# Designing an antibody Fv against a TUDOR domain protein

The target is the hypervirulence associated protein TUDOR domain-containing protein from a Candidatus Rokubacteria bacterium.

Target sequence: MAVRVVRLGDPNALDAPFRFKKGDRVAWKRWDGSPDIEFSGTIVSGICEYVPGGGAYRDRYVIERKDGFYFGADQLDLIKLE

Starting heavy chain (HC) and light chain (LC), each numbered sequentially: VH: QVQLKESGPGLVAPSQSLSITCTVSGFSQTAKLSNWVRQPPGKGLEWLGMITKDGSTYYNSALKSRLSISKDNSKSQVFLKMNSLHTDDTARYYCARKGLDSKHYWGQGTTLTVSS VL: DIQMTQSPASLSASVGETVTITCRASGNVNDEVAWYQQKQGKSPQLLVYYAFPLADGVPSRFSGSGSGTQYSLKINSLQPEDFGSYYCQHYYNYRATFGGGTKLEIK

Computed backbone of the complex, before any changes:
């Protein structure tokens, strides 16, 4: 089985199992499940590793903070805000 | 449309100081980040420093003792000052910024020649 | 400060070829790496930020990759407008350093 690696929003990979989309507001999930507002922002990009039909091995995102700096996080480390 | 324009003295003597102003026009009066970058003739890019929306400043460690970055949001301006100029400071100086729209903008740059 | 060692310094290629430019950081930069294109006589333009996302309007034939200390910019199927200079930059920990640049010339 060949693993695909695709960017969030790639028109040739609509089957990719991204959990979040561009523009979603997210925060780093603390160990108790609450959002860490200092590490929060807007999803601007992502990469997904998956086997078509087999589900995702990993999806990772780039988040832009309000101050303009970025951070990266795997989807398991994030909680959607709003 | 957002435009950035640098203006400075063009020619200065060694040991003098440089002041360059970056003026922003268009919708975005504030930036998330504003950067200064220079490029000596025929050479690569060198990052000088930045100023954040909240006014924090960060500098290239090798030049830190000679640099000062500030801004005036009411005039949509960002300033670069550099003291104790050397001939090695001859370069094109650019301002670059990340606007509130999250887009990246560069000015056309202004040339500084440091010569006796 | 963390240094960025960019290679190659110059590169000749034909339209339609695929090329790769690399940067090695002297320490971990936590994927805080950007790539810029500069055409002769023009200001630099952002291509890639945070190792892999493309800036708005950048064609999909450009791709960034890497992690830790090793980062790459790949250009698939070179077009005439892709010739010029390319720079990597880290911006880790409130500092930034450009790589030495790569001049990409038409063969």
């Amino acid at each position: 089985m060949a693993v695909r690696v695709v960017r969030l929003g790639d028109p040739n990979a609509l089957d990719a199992p991204f959990r979040f989309k561009k523009g979603d507001r997210v925060a780093w999930k603390r160990w108790d499940g609450s959002p860490d507002i200092e590490f929060s922002g807007t999803i601007v990009s992502g990469i997904c590793e998956y086997v078509p039909g087999g589900g995702a091995y990993r999806d990772r995102y780039v988040i832009e903070r309000k101050d303009g700096f970025y951070f990266g996080a795997d989807q398991l480390d994030l909680i959607k805000l709003e | 449309q957002v435009q950035l324009k640098e203006s400075g003295p063009g020619l200065v003597a060694p040991s003098q100081s440089l002041s360059i102003t970056c003026t922003v026009s268009g919708f975005s009066q504030t930036a998330k980040l504003s950067n200064w970058v220079r490029q000596p003739p025929g050479k690569g890019l060198e990052w000088l420093g930045m100023i954040t929306k909240d006014g924090s400043t960060y500098y290239n460690s090798a030049l830190k003792s000679r640099l000062s970055i500030s801004k005036d949001n009411s005039k949509s301006q960002v300033f670069l000052k550099m003291n104790s100029l050397h001939t090695d400071d001859t370069a094109r100086y650019y301002c670059a910024r990340k606007g509130l729209d999250s887009k990246h903008y560069w000015g056309q740059g202004t040339t500084l020649t440091v010569s006796s | 400060d963390i240094q960025m060692t960019q290679s190659p310094a110059s590169l000749s290629a034909s339209v339609g070829e695929t090329v790769t430019i690399t940067c090695r950081a002297s320490g971990n930069v936590n994927d805080e790496v950007a790539w810029y294109q500069q055409k002769q006589g023009k200001s630099p333009q952002l291509l890639v930020y945070y190792a892999f996302p493309l800036a708005d309007g950048v064609p999909s034939r450009f791709s960034g990759s890497g992690s830790g200390t090793q980062y790459s910019l790949k250009i698939n199927s070179l077009q005439p407008e892709d010739f010029g200079s390319y720079y990597c930059q880290h911006y880790y920990n409130y500092r930034a350093t450009f790589g030495g640049g790569t001049k990409l010339e038409i063969k």

Every structure and binding outcome here is a computed prediction, not a measurement.

## LC Tyr50 and the HC loops

Problem: This round puts histidine in place of HC Lys32 and leucine in place of LC Tyr50. The lysine forms a salt bridge with target Glu64 and touches Gly68. The tyrosine lies against target Val62, Tyr70, Phe71 and Gly72, and hydrogen-bonds to the Gly72 backbone. Would the pair compromise the binder's hold?

Solution: Yes, the predicted hold is far weaker, and the model finds no reliable pose. Either mutation could be responsible, so the starting design remains the incumbent, the best so far.

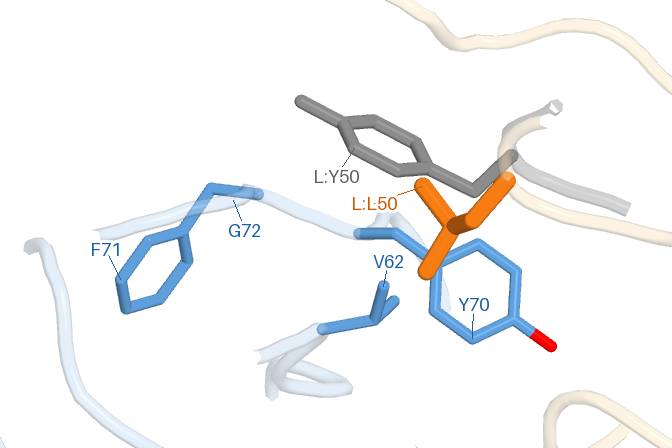
Leucine in place of LC Tyr50, overlaid on the earlier pose near target Val62, Tyr70, Phe71 and Gly72, with the old side chain gray, the new one orange and target residues blue. Here and below, any dashes link polar atoms that lie close in one sampled model; the text counts only contacts that most of the models share.

Problem: HC Asp101, in CDR-H3, makes no steady target contact. Which way does leucine in its place shift affinity?

Solution: Downward; predicted affinity drops sharply, and the pose becomes uncertain. The contacts do not explain this, though the aspartate may help shape its loop.

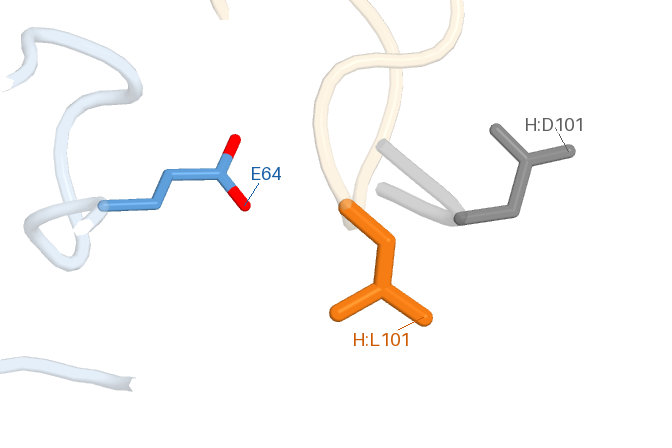
Leucine in place of HC Asp101, overlaid on the earlier pose near target Glu64.

Problem: HC Lys32 pairs with target Glu64, and HC Leu33 rests on target Phe69. Do leucine in place of Lys32 and serine in place of Leu33 damage the interface?

Solution: Yes, modelled binding suffers badly, with no dependable pose. A charge and a hydrophobic side chain vanish together, so this round cannot separate their effects.

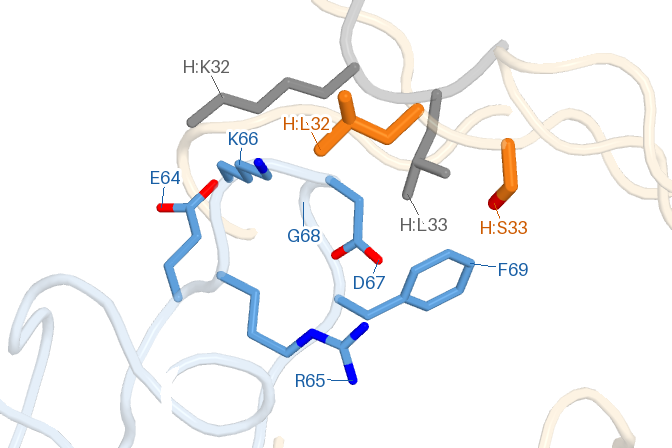
Leucine at HC 32 and serine at HC 33, with target Glu64 through Phe69.

Problem: Would serine in place of LC Tyr50, the ring spanning target Val62 and Tyr70 through Gly72, loosen the hold?

Solution: Yes, the hold is expected to weaken, and no clear pose emerges. Serine keeps a hydroxyl, but is probably too short to cover this patch or reach the Gly72 backbone.

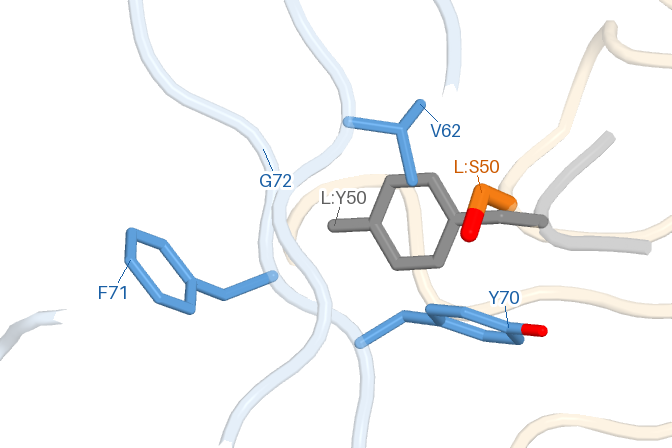
Serine in place of LC Tyr50, with target Val62, Tyr70, Phe71 and Gly72.

Problem: Which way does affinity move with only leucine in place of LC Tyr50, against that same target patch?

Solution: Steeply downward in the prediction, again without a settled pose. This mutation alone could account for the first round. Since neither serine nor leucine substitutes, the site appears to want a broad ring, perhaps with its hydroxyl as well.

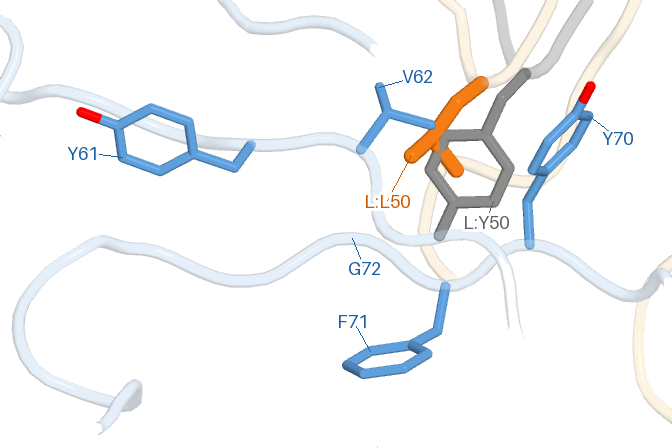
Leucine in place of LC Tyr50, with target Tyr61, Val62, Tyr70, Phe71 and Gly72.

## HC position 33 and the region around target Val44

Problem: HC Leu33, in CDR-H1, touches target Phe69. Does isoleucine in its place harm the interface?

Solution: No, it likely benefits binding, and this design becomes the incumbent. Isoleucine keeps Phe69 and adds target Gly68. Branching closer to the backbone may let it fit against the glycine, which has no side chain in the way.

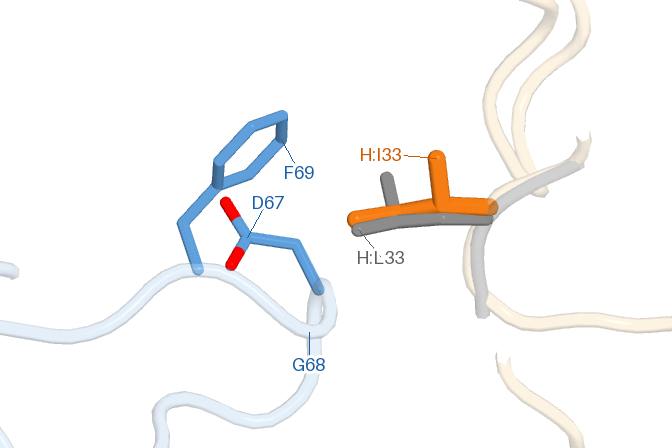
Isoleucine in place of HC Leu33, with target Asp67, Gly68 and Phe69.

Problem: Would glutamine in place of HC Ile33, which covers target Gly68 and Phe69, compromise the hold?

Solution: Yes, the computed hold is far poorer, and the binder cannot be placed with confidence. A flexible polar amide is probably a poor partner for the phenylalanine ring.

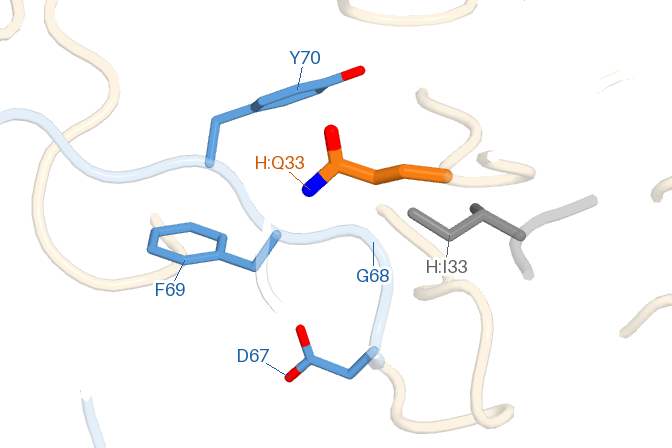
Glutamine in place of HC Ile33, with target Asp67, Gly68, Phe69 and Tyr70.

Problem: HC Ser102 hydrogen-bonds to target Glu64. In which direction does arginine in its place move affinity?

Solution: Downward; a large drop is predicted, with no trustworthy pose. Arginine could in principle pair with the glutamate, but there may be too little room for so long a side chain.

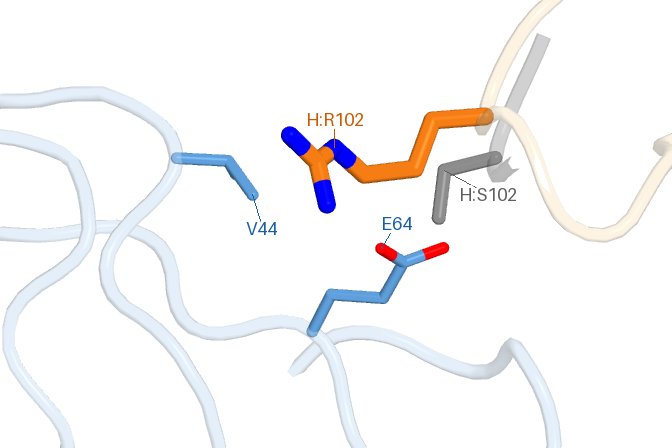
Arginine in place of HC Ser102, with target Val44 and Glu64.

Problem: LC Tyr49 is a framework residue lying against target Val44 and Tyr70. Does valine in its place damage the interface?

Solution: Yes, binding likely suffers greatly. Valine still touches Tyr70 but loses Val44, suggesting that the longer aromatic side chain is needed to span both.

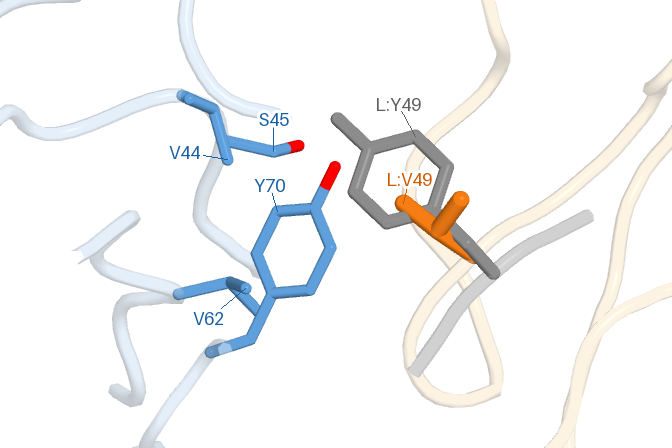
Valine in place of LC Tyr49, with target Val44, Ser45, Val62 and Tyr70.

## The HC loops around target Glu64 and Gly68

Problem: In the incumbent, HC Lys32 forms a salt bridge with target Glu64 and touches Asp67 and Gly68. Would leucine in its place weaken the hold?

Solution: Unlikely; the hold is predicted to tighten, and leucine joins Ile33 in a new incumbent. It gives up the salt bridge but keeps Asp67 and Gly68. HC Asp101 and Ser102 now hydrogen-bond to Glu64 through backbone atoms, replacing the serine's earlier bond, and HC Lys98 gains packing against target Tyr70.

CDR-H3 seems to satisfy Glu64 without Lys32. This points to serine at HC 33 as the trouble in the earlier pairing, although the backgrounds differ.

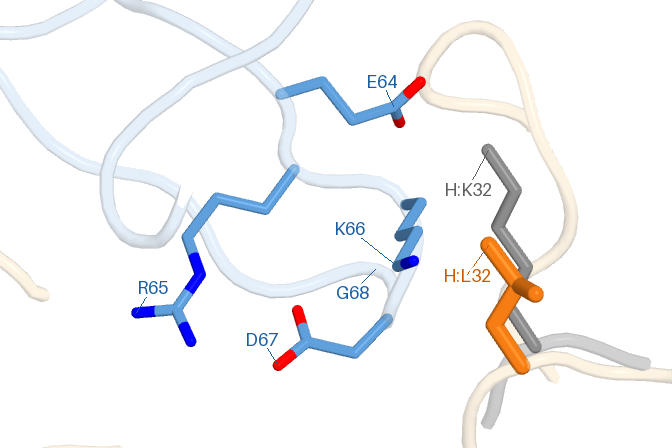
Leucine in place of HC Lys32, with target Glu64 through Gly68.

Problem: With HC Leu32 now next door, how does glutamine in place of HC Ile33, still on target Gly68 and Phe69, shift affinity?

Solution: Far downward in the model, and the pose is again unresolved. The same result beside either lysine or leucine suggests that position 33 itself needs a hydrophobic side chain.

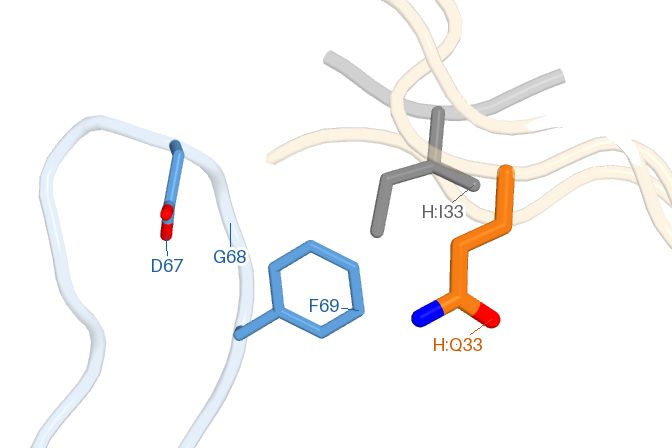
Glutamine in place of HC Ile33, with target Asp67, Gly68 and Phe69.

Problem: HC Ser102 now makes a backbone hydrogen bond with target Glu64 and another hydrogen bond with Tyr70. Does isoleucine in its place hurt the interface?

Solution: Yes, predicted binding declines. Isoleucine keeps the Glu64 bond and reaches target Val44, but loses the bond to Tyr70. As with arginine, bulk may be the difficulty.

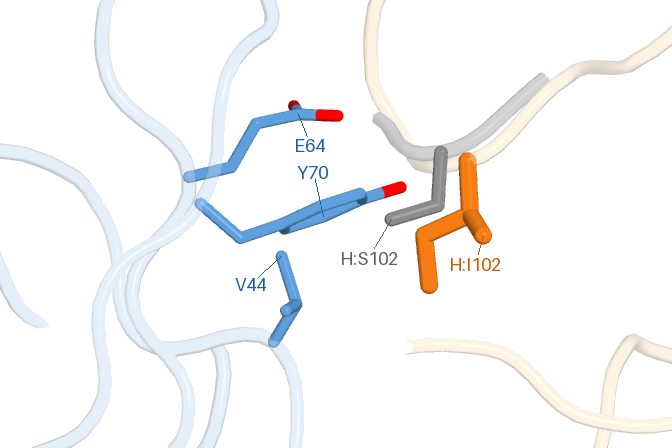
Isoleucine in place of HC Ser102, with target Val44, Glu64 and Tyr70.

Problem: HC Ser102 bonds to target Glu64 and Tyr70, while LC Pro53 sits against target Ser45 and Val62. Would alanine in place of each compromise the hold?

Solution: Unlikely; the modelled hold tightens, and both alanines enter the incumbent. HC Ala102 keeps the backbone bond to Glu64 and nestles against Tyr70. LC Ala53 only grazes Ser45 and Val62, and HC Leu32 loses target Asp67. Neither mutation can be credited alone, but the serine hydroxyl appears dispensable here.

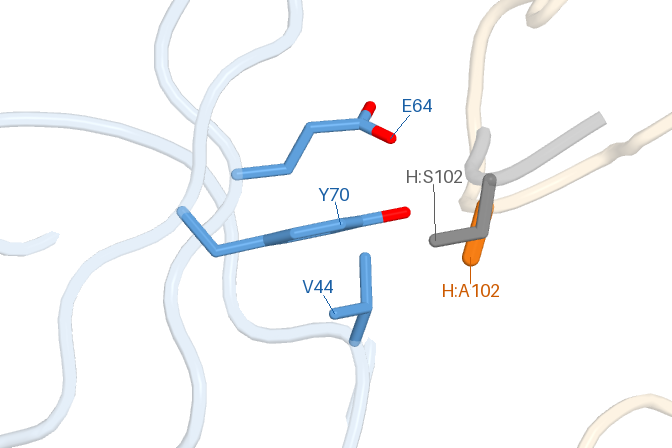
Alanine in place of HC Ser102, with target Val44, Glu64 and Tyr70.

Problem: HC Leu100 only brushes target Glu64. Which way does proline in its place shift affinity?

Solution: Neither direction; predicted affinity is about the same, so the incumbent stays. Proline is just as peripheral, and HC Thr52 loses its contact with target Phe69. The side chain at 100 probably contributes little.

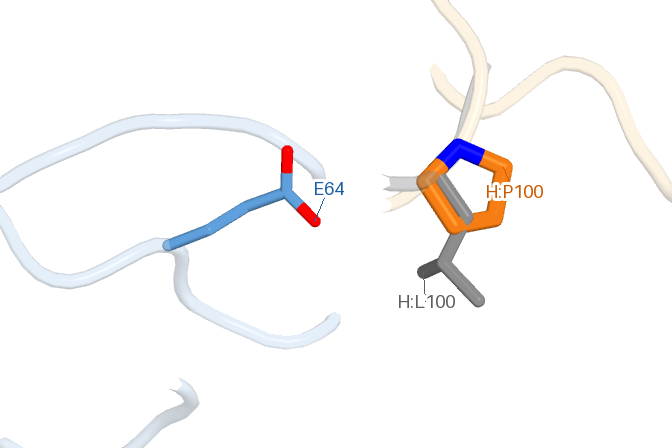
Proline in place of HC Leu100, with target Glu64.

## CDR-H2 and the CDR-L2 region

Problem: HC Met50 rests on target Phe69, and LC Ala53 lightly meets target Ser45 and Val62. Do leucine in place of Met50 and threonine in place of Ala53 damage the interface?

Solution: Yes, binding is expected to suffer severely, and no convincing pose is found. Both introduce branching that might crowd the fit, but their effects cannot be told apart.

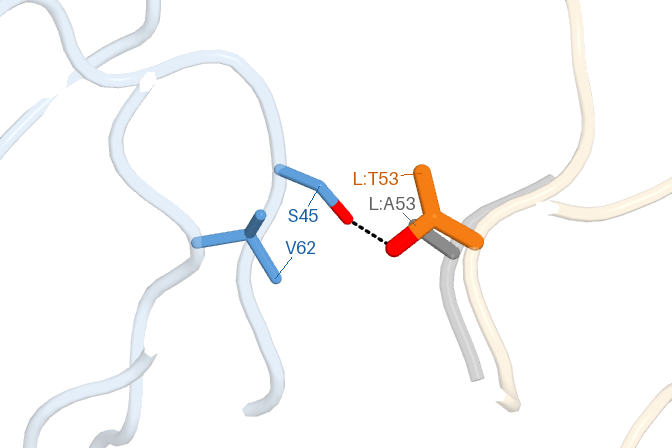
Threonine in place of LC Ala53, with target Ser45 and Val62.

Problem: LC Tyr49 spans target Val44 and Tyr70, and LC Phe52 covers target Gly46, Ile47 and Val62. Would isoleucine in place of each loosen the hold?

Solution: Yes, the predicted hold is much weaker. Ile49 keeps only Tyr70, Ile52 keeps only Ile47, and HC Ala102 loses Tyr70. New contacts from HC Leu32 to target Asp67, HC His104 to Tyr70 and LC Ala53 to Val62 do not compensate. Reduced aromatic coverage is a plausible cause, echoing valine at 49, though the share of position 52 is unknown.

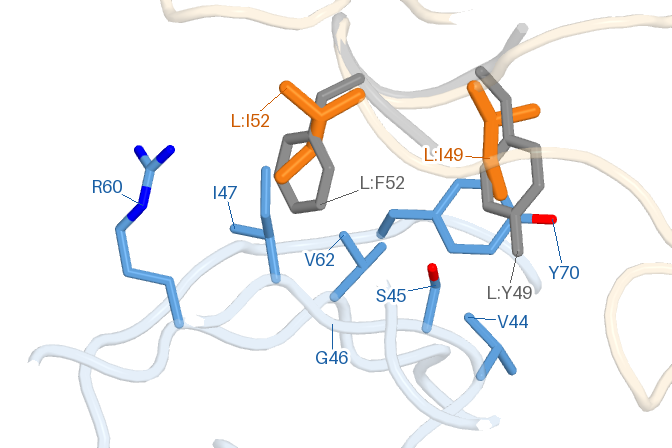
Isoleucine in place of LC Tyr49 and Phe52, with target Val44 through Ile47, Arg60, Val62 and Tyr70.

## What the target wants

The best design overall carries HC Leu32, Ile33 and Ala102 with LC Ala53. It is predicted to bind far better than the start, with a confidently modelled interface.

Final sequences: VH: QVQLKESGPGLVAPSQSLSITCTVSGFSQTALISNWVRQPPGKGLEWLGMITKDGSTYYNSALKSRLSISKDNSKSQVFLKMNSLHTDDTARYYCARKGLDAKHYWGQGTTLTVSS VL: DIQMTQSPASLSASVGETVTITCRASGNVNDEVAWYQQKQGKSPQLLVYYAFALADGVPSRFSGSGSGTQYSLKINSLQPEDFGSYYCQHYYNYRATFGGGTKLEIK

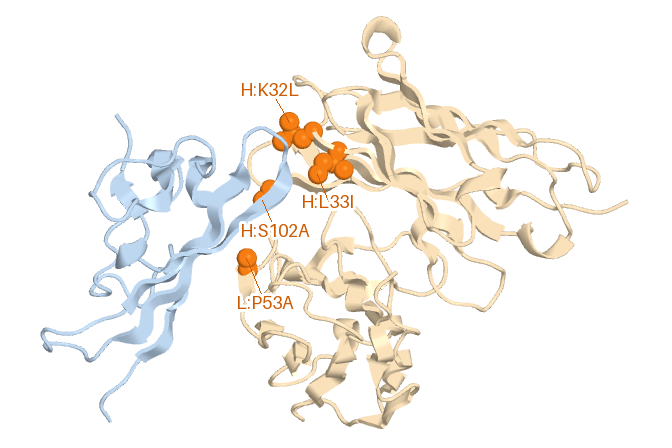
The whole final complex, with the target pale blue, the binder pale orange and side chains that differ from the start as orange spheres.

The predictions favor broad aromatic side chains across the target's strands: LC Tyr49 on Val44 and Tyr70, and LC Tyr50 on Val62 and Tyr70 through Gly72. LC Phe52 covers Gly46, Ile47 and Val62, though it is never changed alone.

At target Gly68 and Phe69, they favor hydrophobic packing from HC Leu32 and Ile33. HC Met50, HC Thr52 and LC Tyr94 complete the surroundings of Phe69.

Target Glu64 is served by a salt bridge from HC Lys98 and by backbone hydrogen bonds with HC Asp101 and Ala102, where a small side chain at 102 seems to fit best. LC Asp31 pairs with target Arg60 and LC Leu54 touches Arg7, both untested.

The predictions argue against trimming the LC tyrosines, placing a polar residue at HC 33, adding bulk at HC 102, or exchanging HC Asp101 for leucine.